# Mutating a nanobody against a Brucella NTF2 family protein

A proline set in a strand is the most distinctive residue of this site, lying beside helices that mix leucines with charged side chains. The target is a nuclear transport factor 2 family protein from Brucella, possibly a single domain of it, and the binder is a nanobody. Every structure and outcome here comes from computation, with nothing measured.

Target sequence: MNVETFLQADRLRHDAFIAGDTDVLNRLMADECLYIHTTGNIDRKDELINKIASRALIYHAIENSVDHAILYENNTAIIAGRLRMSLERTGIPAAVHIRYCCAWKHDTTGPQMISWQSTPLAAS

Starting nanobody: DVQLQASGGGSVQAGGSLRLSCVASQNIDDLLYMGWYRQVPGSQRERVALIIFADIIYAGSVEGRFTISRDNAKNSIYLQMNNLKPEDSAVYYCRAFLNRAYWGQGTQVTVSS

Here is the predicted structure of the unmutated complex.
Amino acid sequence: MNVETFLQADRLRHDAFIAGDTDVLNRLMADECLYIHTTGNIDRKDELINKIASRALIYHAIENSVDHAILYENNTAIIAGRLRMSLERTGIPAAVHIRYCCAWKHDTTGPQMISWQSTPLAAS
Amino acid sequence: DVQLQASGGGSVQAGGSLRLSCVASQNIDDLLYMGWYRQVPGSQRERVALIIFADIIYAGSVEGRFTISRDNAKNSIYLQMNNLKPEDSAVYYCRAFLNRAYWGQGTQVTVSS
Repeated sequence: MNVETFLQADRLRHDAFIAGDTDVLNRLMADECLYIHTTGNIDRKDELINKIASRALIYHAIENSVDHAILYENNTAIIAGRLRMSLERTGIPAAVHIRYCCAWKHDTTGPQMISWQSTPLAAS
Repeated sequence: DVQLQASGGGSVQAGGSLRLSCVASQNIDDLLYMGWYRQVPGSQRERVALIIFADIIYAGSVEGRFTISRDNAKNSIYLQMNNLKPEDSAVYYCRAFLNRAYWGQGTQVTVSS
């Protein structure tokens, strides 16, 4: 397992967020995943996927810049970077610029994200 | 850039079979996501079958009738469509993902009752 496999999985996760593709998201997120939004709220996997499926959360665009990718034991990765996103929460548009850190595991079925967290970046 | 070329569409009577092929311009060994989508006029594309890592996912409406497969030596993915129904009539597209989504041109499948 190399770091590019995890980077490909993370890009695919962003694509699935924008498409609202909950089958792909269900595959790419571990059952134990903790998704920490920039507001500090934590969604478990099913909660996040339900928000996307119901269109309570809609991602329109995601621009990703990967700053770091660290591979451990060929089966675990930590990816950190920056996102600019446009999204809607219950019909209310938002644009965010964040620093993120996420962790991935790899098991017999492939890479799965186990955590995501983000911190807002200042406008400069 | 990945270029995809789909083929194998055509007309068939209900209950018949067709096999779609999609040839990629580059080695597909490292591609983790490859799938087939279909579209009827006036509707959005819907995913029919997907290979993602070690898993295969089918739409409920085709499960048991359609089989997706890959042949890395030929840089190809296939969709074997059996027991076709008139509601399977659509333009079928293959899709791959690497740094972004890549789409093949469509191939028409028409199933007459």

Numbering is sequential along each chain, with no antibody scheme. Residues discussed from 29 to 101 are the binder's, and the rest are the target's. Each mutant is compared with the reference, the best design so far.

## Y33D

This CDR1 mutant scores below the starting reference. Like Tyr33, the aspartate touches target Leu12, but a short, charged group is probably a poor partner for leucine. New contacts appear in CDR2, while Asp30 and Leu32 lose their backbone hydrogen bonds to Gln8.

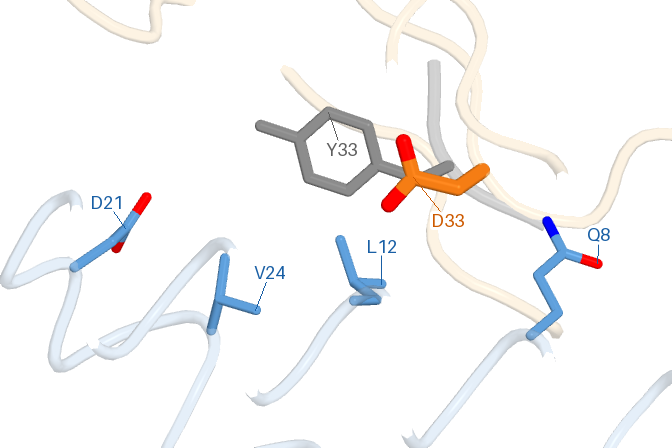
Y33D near target Gln8, Leu12 and Val24, with the old side chain gray, the new one orange and target residues blue. These views use one predicted model apiece and draw its polar contacts as dashes; some don't hold up in repeat predictions, and the text doesn't count them.

## F53Y

F53Y scores level with the reference, so Phe53 stays. This CDR2 ring packs against target Leu28, Gly110 and Pro111. Tyrosine keeps the last two, trades Leu28 for Thr5 and His106, and hydrogen bonds to the histidine, apparently an even exchange.

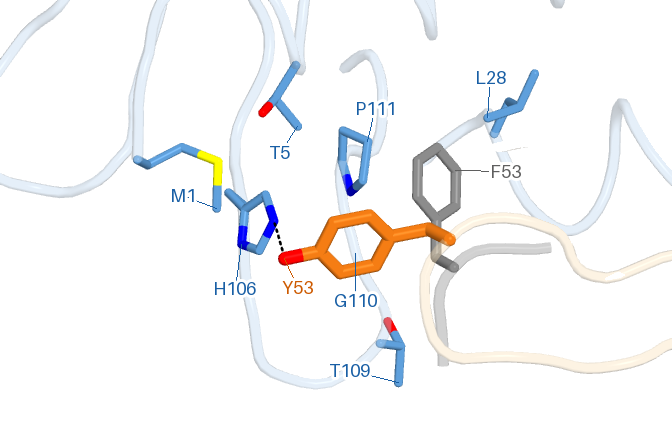
F53Y with target Thr5, Leu28, His106, Gly110 and Pro111.

## D29F, L31F, I52L and F97Y

The calculation strongly disfavors this set and finds no reliable binding mode. In the reference, Asp29 and Leu31 contribute little contact, whereas Ile52 rests on target Leu12, Arg27 and Leu28, and Phe97 on Arg11, Leu12 and Asp15. Reshaping those packed side chains may be responsible, but no mutation is isolated.

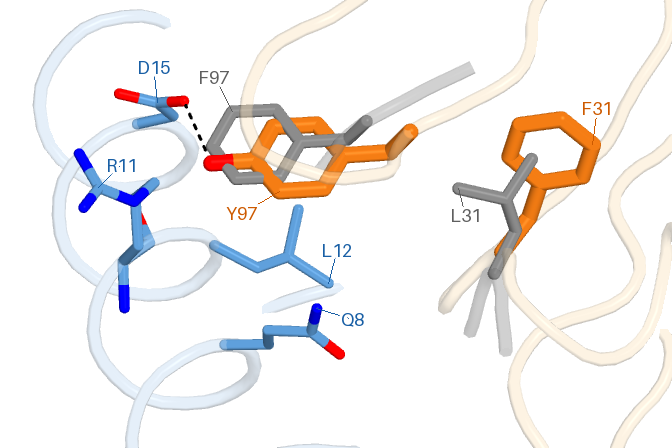
F97Y and L31F with target Gln8, Arg11, Leu12 and Asp15.

## D30G, L50I, F97H and N99H

The calculation is indifferent to this mutant, and the reference stands. Gly30 preserves the backbone hydrogen bond to target Gln8, while positions 50 and 99 still only graze Val24 and Arg11, respectively. In CDR3, His97 keeps the phenylalanine's packing and adds a hydrogen bond to Asp15, suggesting that polarity is tolerated there.

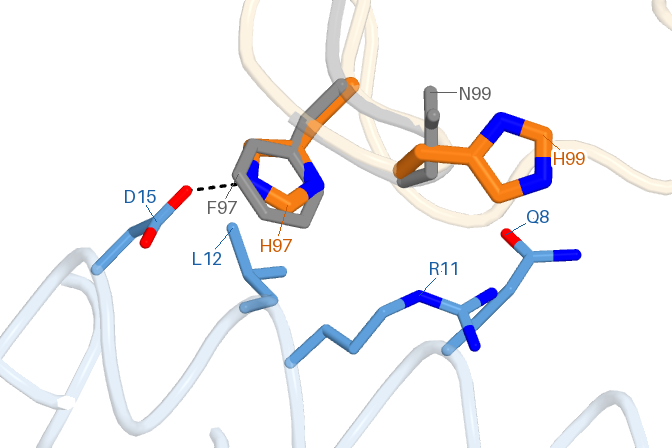
F97H and N99H with target Gln8, Arg11, Leu12 and Asp15.

## F53K

F53K is predicted to diminish binding sharply, and the complex cannot be modelled with confidence. Lysine likely fails to replace the flat, nonpolar face that Phe53 offers target Leu28 and Pro111, and burying its charge would be costly.

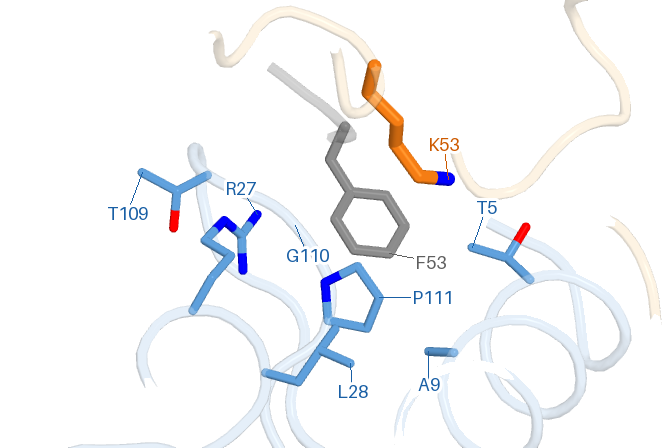
F53K laid onto the reference pose, with target Leu28, Gly110 and Pro111.

## F53L, R95Y, F97Y and A101H

This combination scores far below the reference, with no dependable pose. It removes the Phe53 ring and the charge behind Arg95's salt bridge to target Asp15. It also alters Phe97 and enlarges Ala101, which has no steady contact, so the cause remains open.

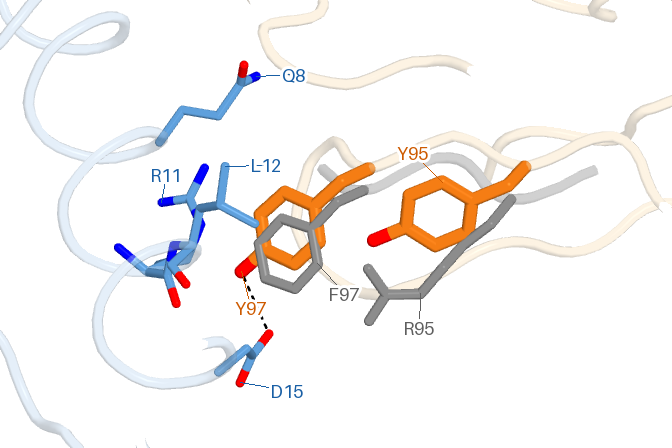
F97Y and R95Y with target Arg11, Leu12 and Asp15.

## L32N

L32N is favored by the calculation and becomes the reference. Leu32 in CDR1 packs on target Thr5 and Gln8 and bonds to Gln8 through its backbone. Asn32 gives up the packing and hydrogen bonds to Gln8. An amide, which both donates and accepts hydrogen bonds, plausibly suits the glutamine better.

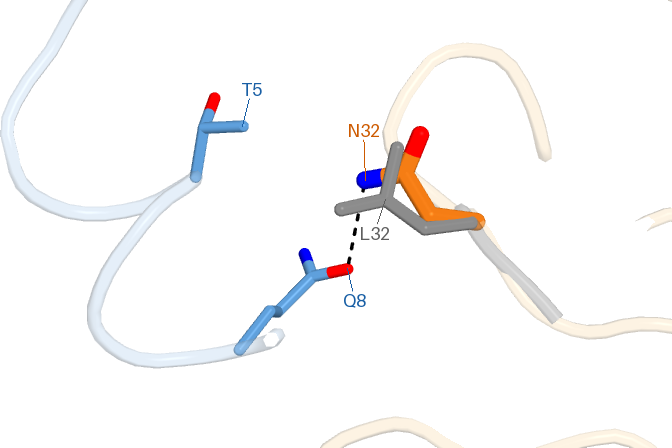
L32N with target Thr5 and Gln8.

## D30W, I52R, F53P and I57L

Together these are predicted to diminish binding greatly, leaving no credible pose. Asp30 and Ile57 only brush the target, but Ile52 and Phe53 now cover a patch including Ala9, Leu12, Val24, Leu28 and Pro111. Putting a charge and a backbone-constraining proline there is a plausible, untested cause.

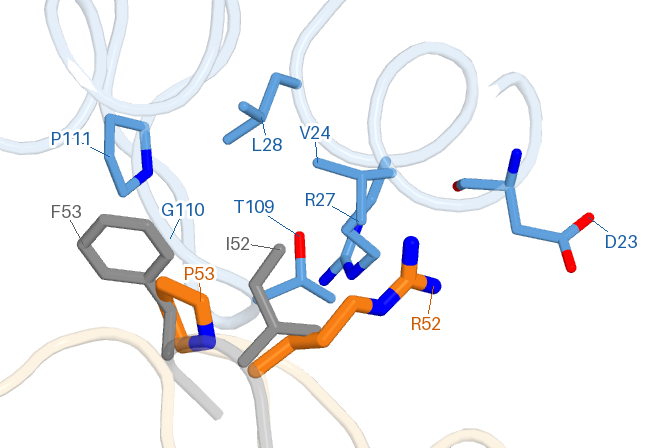
F53P and I52R laid onto the reference pose, with target Val24, Arg27, Leu28 and Pro111.

## I52H

The calculation heavily disfavors I52H. Isoleucine packs against target Leu12, Val24, Arg27 and Leu28, whereas histidine leaves them all for Pro111. Tyr33 also meets that proline, and Phe53 loses it. The polar ring seems to fit the aliphatic patch badly enough to shift the interface.

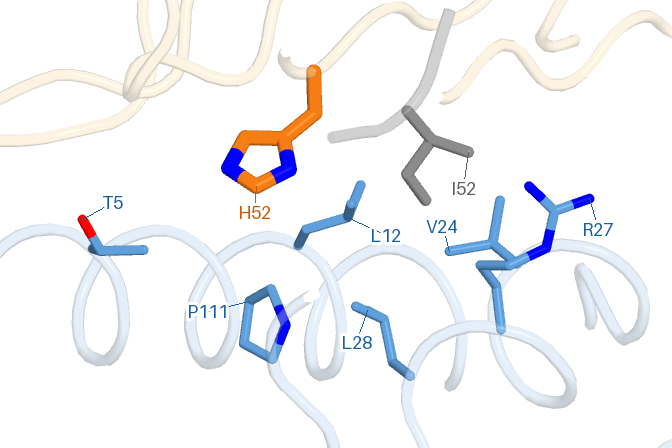
I52H with target Leu12, Val24, Arg27, Leu28 and Pro111.

## I57S

I57S scores below the reference. Ile57 in CDR2 makes only glancing contact with target Asp23, while serine hydrogen bonds to Arg27 and Asn32 gains a backbone bond to Gln8. These contacts do not explain the drop.

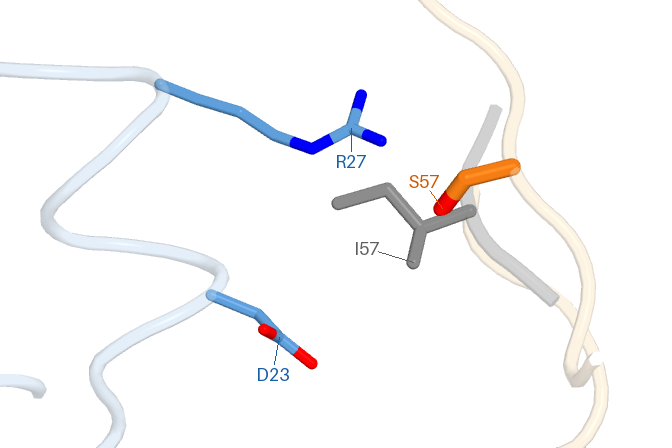
I57S with target Asp23 and Arg27.

## D30T, Y33E, I52D and F53L

This mutant is strongly disfavored by the calculation, and its placement is uncertain. Position 30 is peripheral, but acids replace Tyr33 and Ile52, which both pack on target Leu12, and Phe53 loses its ring. Charge against a nonpolar surface may be the problem, though the effects cannot be separated.

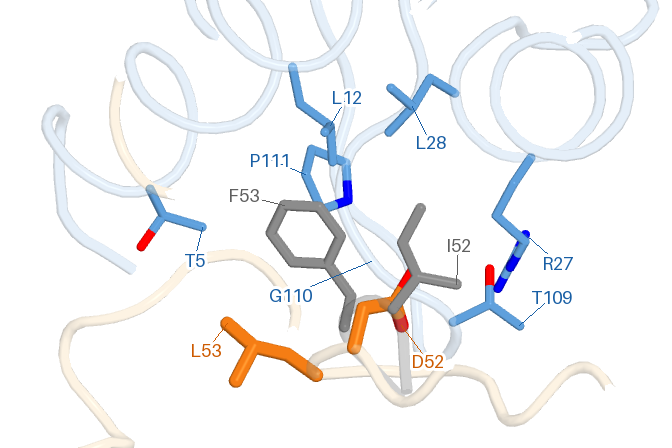
F53L and I52D laid onto the reference pose, with target Leu12, Leu28 and Pro111.

## D30V, A54E, D55N and F97N

These mutations are predicted to boost binding, and all carry forward into the new reference. Val30 has no steady contact, where aspartate only grazed target Gln8. In CDR2, Glu54 still packs on Thr109, adds Gly110, and trades alanine's backbone bond with Thr109 for a hydrogen bond to His106. Asn55 stays against Arg27, replacing that salt bridge with a bond to the Thr109 backbone.

Asn97 leaves Arg11 but keeps Leu12, hydrogen bonding to Asp15 and, through a backbone bond, to Gln8. Elsewhere, Asp29 and Phe53 gain contact with Gln8, and Arg95 loses its salt bridge. The new hydrogen bonds may outweigh the lost ion pairs, but the credit belongs to the whole set.

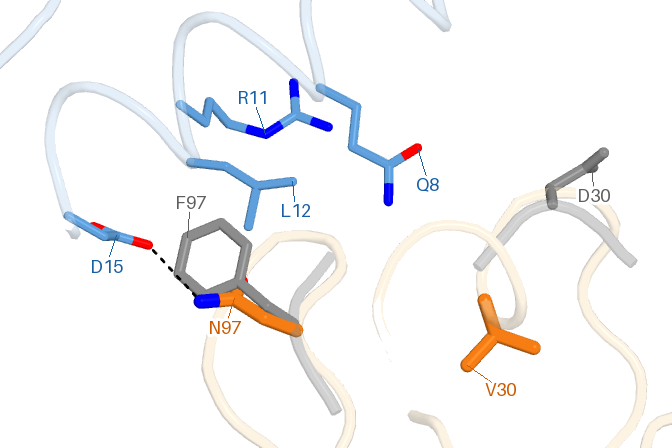
F97N and D30V with target Gln8, Arg11, Leu12 and Asp15.

## N55R

N55R scores far below the new reference and yields no trustworthy pose. Asn55 lies against target Arg27 and bonds to the Thr109 backbone. A long, positive side chain would probably crowd that spot and repel the arginine.

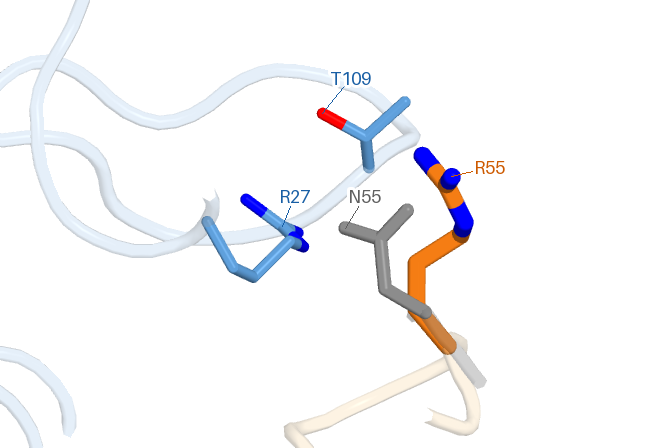
N55R with target Arg27 and Thr109.

## Y33S

A large loss of binding is predicted for Y33S. Serine still touches target Leu12, but Ile52 loses Arg27, and backbone bonds to Gln8 move from Asp29 and Asn97 to Val30 and Asn32. Taken with Y33D, this suggests that tyrosine's bulk helps seat the loops.

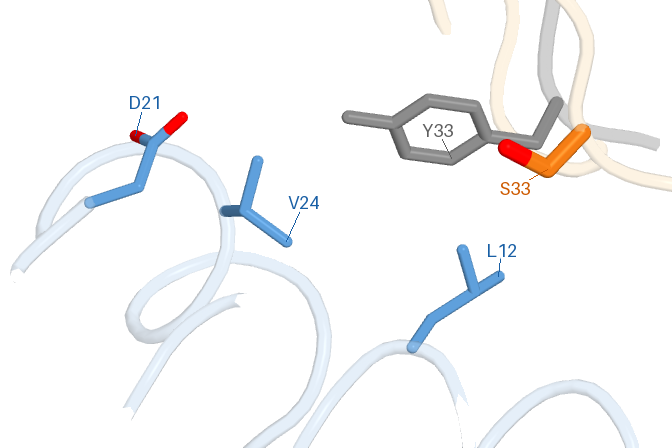
Y33S with target Leu12, Asp21 and Val24.

## F53Y, I56L, I57E and N99Q

The calculation strongly disfavors this group and cannot place it reliably. Ile56 and Asn99 are marginal contacts, and F53Y alone was neutral on an earlier reference. Ile57 now packs on target Asp23, Val24 and Arg27, so glutamate beside Asp23 is a suspect, though unproven.

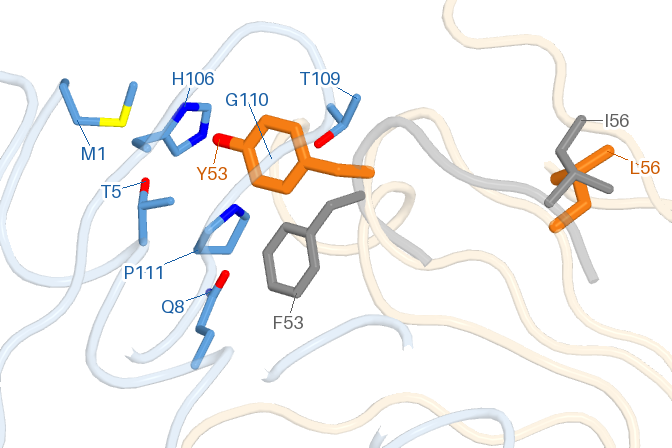
F53Y and I56L with target Thr5, His106, Gly110 and Pro111.

## I57H

I57H scores far below the reference. Histidine packs on and hydrogen bonds to target Asp23 but abandons Val24 and Arg27. Asn32 gains packing on Gln8, while Asp29 and Phe53 lose that residue and Asn97 loses its bond to Asp15. As with serine, a polar contact seems a poor substitute for isoleucine.

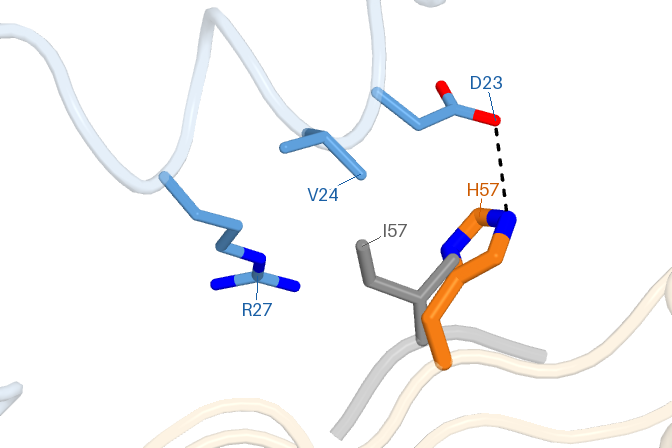
I57H with target Asp23, Val24 and Arg27.

## D29G

D29G is favored by the calculation and becomes the reference. Both aspartate and glycine form a backbone hydrogen bond with target Gln8, so the contacts leave the gain unexplained. Removing a charge or freeing the CDR1 backbone might help.

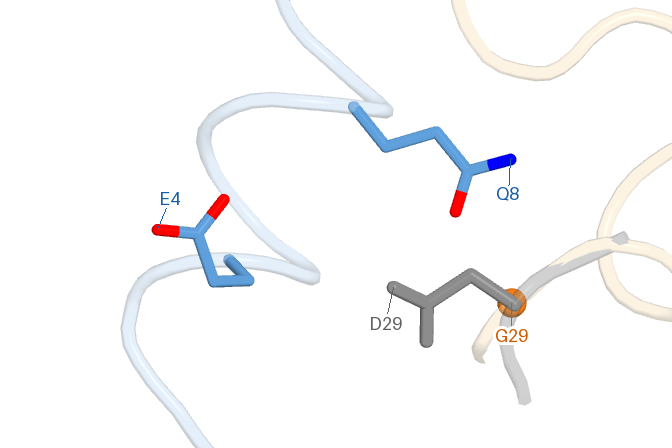
D29G with target Glu4 and Gln8.

## What this target wants

The best design carries D29G, D30V, L32N, A54E, D55N and F97N. It scores far above the start, with a confidently predicted interface.

Final nanobody: DVQLQASGGGSVQAGGSLRLSCVASQNIGVLNYMGWYRQVPGSQRERVALIIFENIIYAGSVEGRFTISRDNAKNSIYLQMNNLKPEDSAVYYCRANLNRAYWGQGTQVTVSS

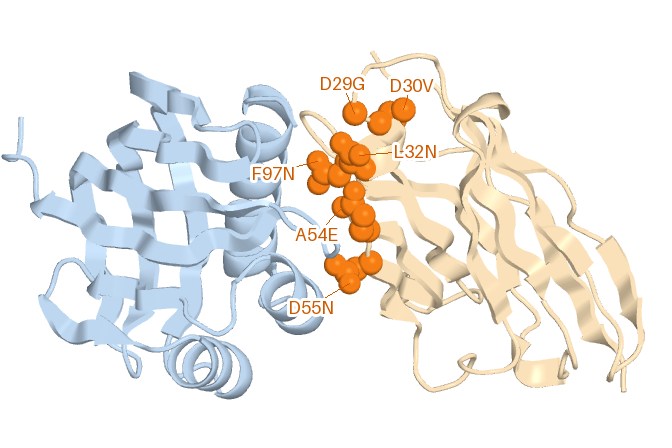
The final complex, with the target pale blue, the binder pale orange and side chains that differ from the start as orange spheres.

The predictions favor a nonpolar center. Binder position 53 needs an aromatic ring against target Thr5, Ala9, Leu12, Leu28 and Pro111. Isoleucine is preferred at 52, over Val24, Arg27 and Leu28, and at 57, over Asp23, Val24 and Arg27. Bulky Tyr33 covers Leu12.

Around that center, the calculation favors small hydrogen-bonding partners: Gly29 and Asn32 for target Gln8, Asn97 for Gln8 and Asp15, and Asn55 for the Thr109 backbone, although the last two were only introduced within a set. Glu54 rests on the Thr109 and Gly110 loop, Leu98 makes a backbone bond with Arg11, and framework Arg47 retains salt bridges to Asp21 and Asp23.

The predictions argue against shrinking Tyr33, placing polar side chains at 52 or 57, and adding positive charge at 53 or 55. An extra hydrogen bond is not expected to repay lost packing in the center.